A binder for this site must cover exposed nonpolar side chains while accommodating the charged and polar groups that lie among them. Burying the former is generally favorable, but stripping water from the latter is costly unless they find new partners. The target is the replication initiator protein of an unclassified Microviridae virus, possibly just one domain of it, and the binder is a helical miniprotein of 78 residues. All structures and binding effects described here are computed, not measured.

Target sequence: MCLFPQPARLDDLSGRLKFDHHGNFKIPCGKCSECISKRALEWATRARHEISCHRENSFITLTYDNDNLPSIFLVKIEFQKFLKRLRKKLKRPIRYMVSHEYGSRTFRPHHHFILFGYNPSNQIFLKKTSKGESLFTSPEINSLWNKGFHSIGTANERTAYYIASYSLKGKKHNLTDPITGELVTVSDCMDVSKRPAIGYNFFLKNYQQLLDSNSILPRYYLKKLQSIYPDLYEQYENDRTLKFKTRSSHEIYAKYIIDESKSSQASEFREYEPEVLKESTHKKSRLLNNRDEYHRIKQSKGD

Starting binder: MDLDNLENLTPEQLEILKYVIKAMLFAKELGIKELLDLYYYVMDFMEENGFDTSDEETYETINDFLIQLYFDYGYLFN

The binder engages mainly through helices 2 and 3. On helix 2, L35, L36, Y39 and Y40 cover a patch that includes target L41, I216 and P218. On helix 3, I67 and F71 lie against target Y161. Binder E34 forms a salt bridge with target R48, as does binder D72 with target K131 and R158. Each design is built from and compared with the reference, the best design so far. Substitutions are always in the binder.

## Design 1: D37R/S54W/I67V

D37R/S54W/I67V is expected to reduce affinity greatly, and the starting binder remains the reference. There, D37 on helix 2 rests against target S215 and hydrogen-bonds to the backbone of target I216. Loop residue S54 grazes target L3 and E34, while I67 meets target Y161. The variant cannot be placed reliably, so its contacts are unknown. A long, positive arginine probably cannot reproduce the aspartate's hydrogen bond, but the bulky tryptophan or shorter valine could also be responsible.

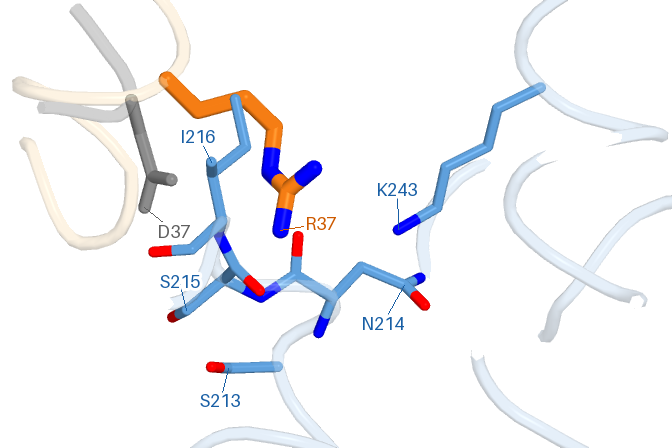
D37R is overlaid on the reference pose near target N214, S215 and I216, with the old side chain gray, the new one orange and target residues blue. Throughout, dashed lines are the polar contacts of just the one model drawn; some don't hold up in repeat predictions, and the text doesn't count them.

## Design 2: K22R/D37N/E60I

Predicted binding diminishes sharply with K22R/D37N/E60I, which is set aside. In the reference, K22 on helix 1 has no lasting target contact, and E60 on helix 3 hydrogen-bonds to target S33. Again no dependable complex emerges. Asparagine keeps the size of D37 without its charge, and an isoleucine side chain cannot form hydrogen bonds. Suspicion falls on the loss of D37, shared with the previous design, although neither isolates it.

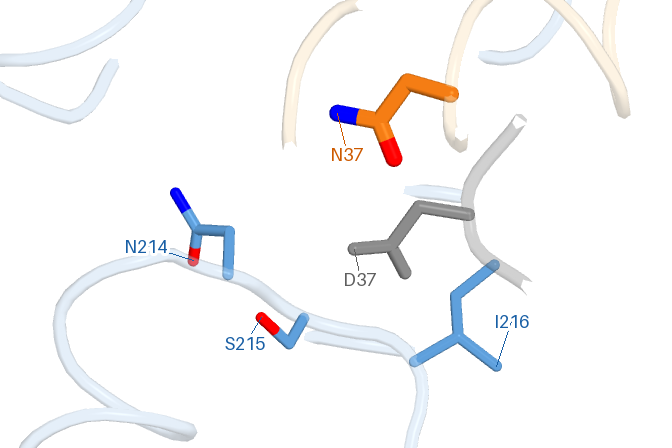
D37N is overlaid on the reference pose beside target N214, S215 and I216.

## Design 3: K22E/E29Y/Y41D

K22E/E29Y/Y41D is predicted to diminish binding severely and is dropped. Neither K22 nor E29, both on helix 1, steadily touches the target in the reference, whereas Y41 on helix 2 leans on target H250. The variant's placement is uncertain. Trading an aromatic ring for a small carboxylate may sacrifice packing and weaken the helix, though the other substitutions may contribute.

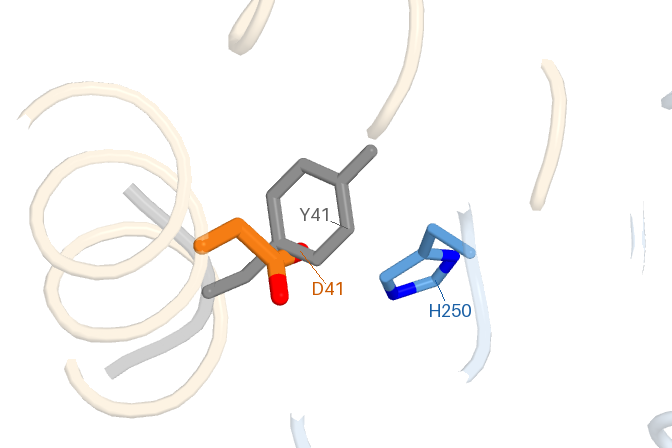
Y41D is superimposed on the reference pose next to target H250.

## Design 4: Y41F/E47R

The helix 2 pair Y41F/E47R is expected to enhance affinity, and this design becomes the reference. Where Y41 met target H250, F41 only brushes target S249 and I252. Position 47, previously without a steady partner, now grazes target M1. The binder also shifts, bringing its F26 against target Y253. Because the new side chains touch so lightly, the benefit may come from this repositioning, and neither can be credited alone.

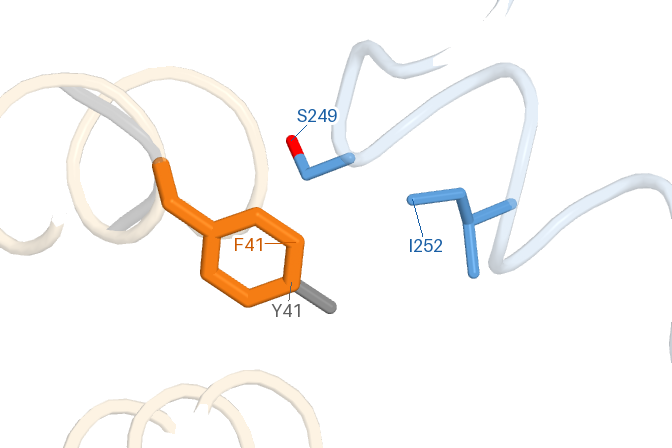
Y41F appears with target S249 and I252, the earlier binder overlaid on the new pose.

## Design 5: Y39F/Q68D

With Y39F/Q68D, expected affinity is reduced, so the reference stands. On helix 2, F39 retains the tyrosine's contact with target L41 and adds target E34 and S37. On helix 3, D68 forms a salt bridge to target K131 where glutamine had no steady partner. The binder moves and gains further polar contacts, but its L36, E56 and E60 lose packing against target P218, L3 and S33, respectively. The new interactions may not repay that loss.

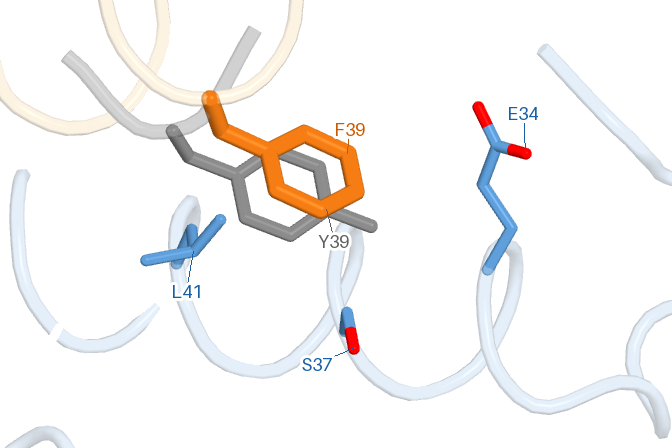
Y39F is shown with target E34, S37 and L41.

## Design 6: L6E/D44R

L6E/D44R leaves predicted binding essentially unchanged and is not retained. Loop residue L6 had skimmed target S280 and K284, and D44 on helix 2 had rested on target S249. In the shifted complex, neither replacement holds a target contact. These interactions therefore seem to contribute little.

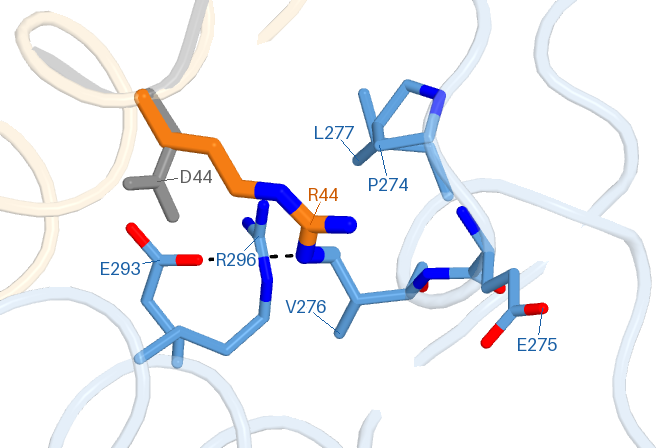
D44R is shown with target residues including E275, E293 and R296, the earlier binder overlaid on the new pose.

## Design 7: D44A/I67F/F71E

A large reduction in affinity is expected from D44A/I67F/F71E, which is discarded. In the reference, I67 and F71 share target Y161, and F71 also lies along target E157 and R158. No reliable arrangement is found for the variant. Since position 44 has already tolerated losing target S249, the helix 3 substitutions are the likelier cause. E71 would put negative charge beside target E157, and F67 may crowd the target tyrosine.

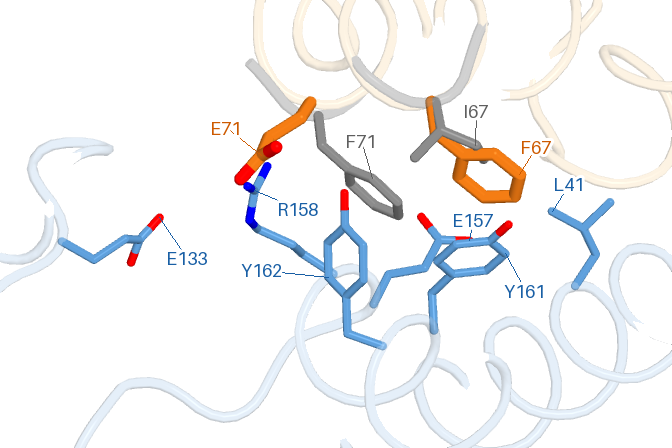
F71E and I67F are overlaid on the reference pose near target E157, R158 and Y161.

## Design 8: F41Y/Q68E/Y70F

F41Y/Q68E/Y70F is predicted to diminish binding greatly, and the reference is kept. On helix 3, Y70 both packs against and hydrogen-bonds to target E157, whereas F70, lacking the hydroxyl, scarcely reaches it. Position 41 trades light contact with target S249 and I252 for a glancing one with target R247. As the binder moves, its F26 leaves target Y253 and its F71 leaves target Y161. A salt bridge from E68 to target K131 and a hydrogen bond from binder N63 to target Y161 appear, but seemingly cannot compensate.

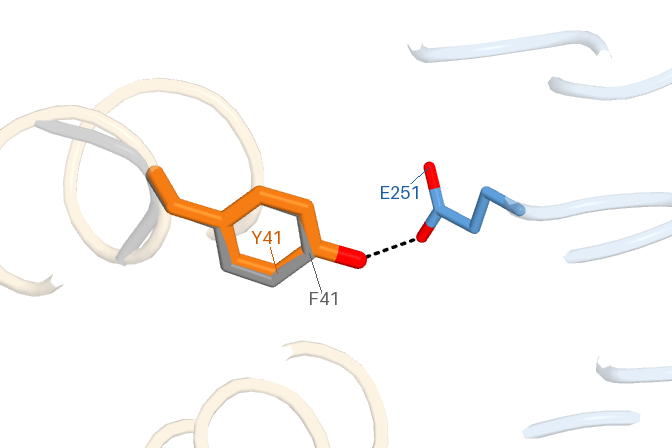
F41Y appears near target E251, the earlier binder overlaid on the new pose.

## Design 9: Q13E/N63F/Y73F

A boost in binding is predicted for Q13E/N63F/Y73F, and all three are carried forward. On helix 3, N63 had hydrogen-bonded to target S37, while F63 nestles against target S37, L41 and Y161. Binder L36 also resettles, leaving target I216 for target L41 and T45. Positions 13 and 73 lack steady target contacts before and after. An aromatic ring covering nonpolar surface is thus a plausible explanation, although N63F is not tested alone.

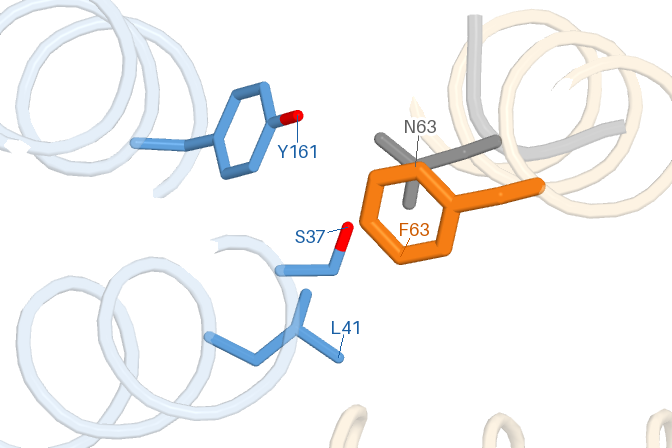
N63F is shown with target S37, L41 and Y161.

## Design 10: L25M/E29K

Expected affinity stays about level with L25M/E29K, so neither is adopted. In the reference, E29 lies against target Y256 and L25 just reaches it. Both contacts disappear as the binder shifts, suggesting that this part of helix 1 is peripheral to the interface.

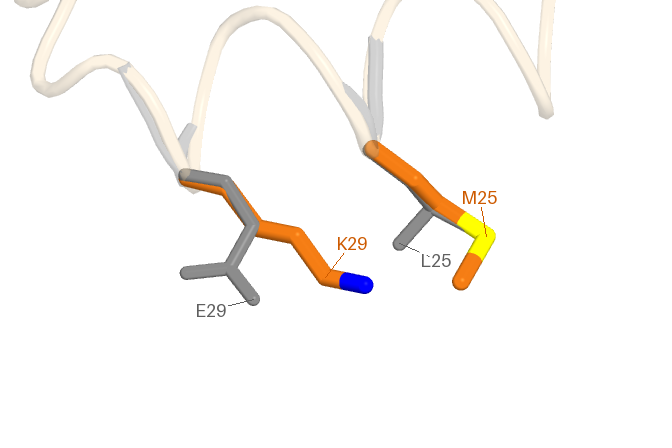
E29K and L25M are shown with the earlier binder overlaid on the new pose and no target residue near enough to draw.

## Design 11: L36D/F41M/E48P

L36D/F41M/E48P, all on helix 2, is expected to reduce affinity drastically and is rejected. L36 fits among target L41, E42, T45 and P218, whereas D36 makes only marginal contacts and brings a carboxylate near target E42. P48 loosens the glutamate's contact with target S249, and proline can distort a helix. Either effect could outweigh the gains, which include M41 meeting target I252 and binder D2 pairing with target K131.

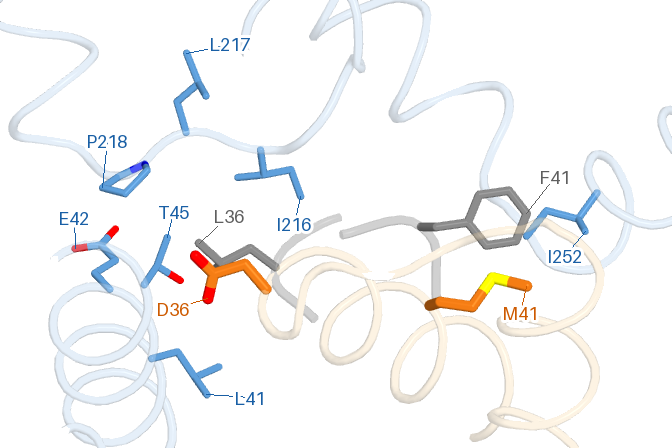
L36D and F41M appear with target residues including L41, E42, T45, P218 and I252.

## Design 12: D44Q/D72S

Little change in binding is predicted for D44Q/D72S, and the reference stays. D44 has no steady contact in this reference, and Q44 merely brushes target S248 and S249. On helix 3, S72 gives up the salt bridges to target K131 and R158. Such bridges may yield little net energy here, since water also stabilizes the separated charges.

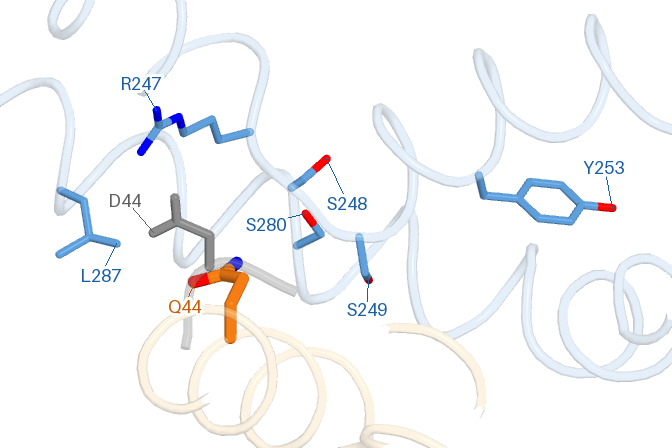
D44Q is shown with target residues including R247, S248 and S249.

## Design 13: L66F

On its own, L66F is predicted to boost binding, and it joins the reference. Neither leucine nor phenylalanine at this helix 3 position steadily touches the target, so direct contacts do not explain the result. The binder does shift, and the larger ring might act by adjusting how its helices pack together.

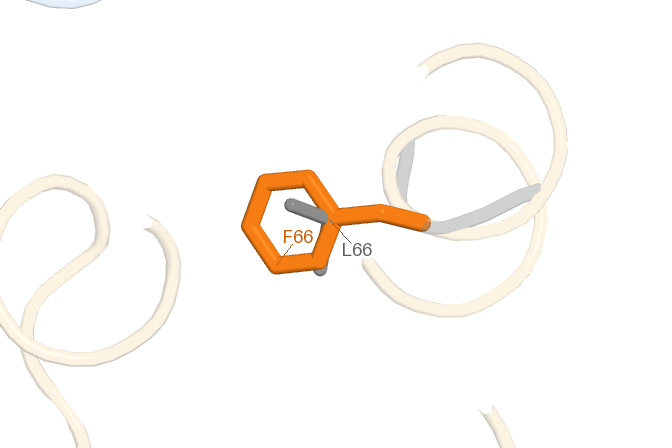
L66F is shown with the earlier binder overlaid on the new pose and no target residue within drawing range.

## Design 14: Y39V

Y39V is expected to reduce affinity and is not kept. Valine still meets target L41, but the binder moves, and its L36 and Y59 lose packing against target T45 and S37, respectively, despite new hydrogen bonds to target S33 and S37. Small, beta-branched valine may support helix 2 less well. Tyrosine also fares better than phenylalanine, although that comparison includes Q68D.

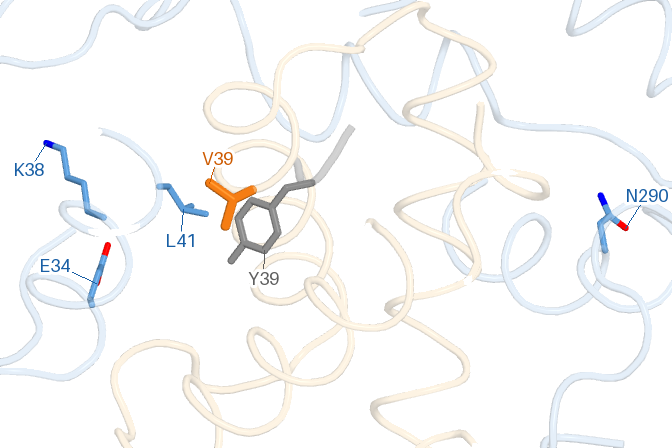
Y39V appears with target E34, K38, L41 and N290.

## What the target asks of a binder

The best design overall is design 13, which carries Q13E/Y41F/E47R/N63F/L66F/Y73F. It is predicted to bind far better than the starting binder, with a confidently modelled interface.

Final binder: MDLDNLENLTPEELEILKYVIKAMLFAKELGIKELLDLYYFVMDFMRENGFDTSDEETYETIFDFFIQLYFDFGYLFN

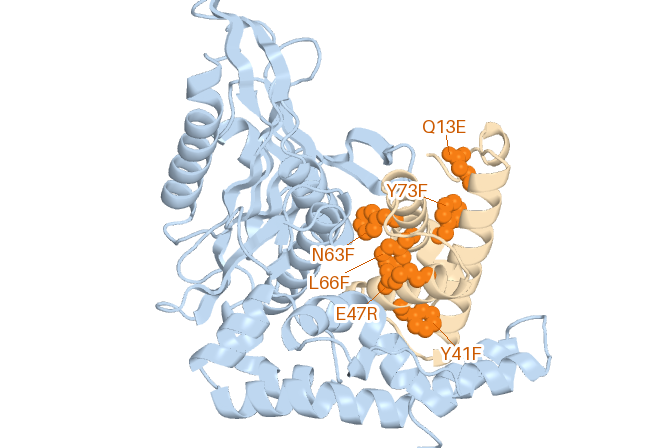
The final complex shows the target in pale blue and the binder in pale orange, with side chains that differ from the start as orange spheres.

The predictions favor a nonpolar and aromatic face on binder helices 2 and 3. L35, L36, Y39 and F63 gather around target L41, while F63, I67 and F71 cover target Y161. Phenylalanine is also favored at binder position 66, and possibly at 41, apparently for indirect reasons. Around this core, the favored designs keep hydrogen bonds from D37 to the target I216 backbone, from E56 and E60 to target S33, and from Y70 to target E157, although none is tested separately.

The predictions argue against acidic residues at binder positions 36, 41 and 71, proline in helix 2, and replacement of D37, with the caveat that each comes with other substitutions. Valine at position 39 is disfavored on its own. Salt bridges to target K131 seem to offer little, as adding one from binder position 68 accompanies weaker predicted binding and removing the one from position 72 leaves it about the same.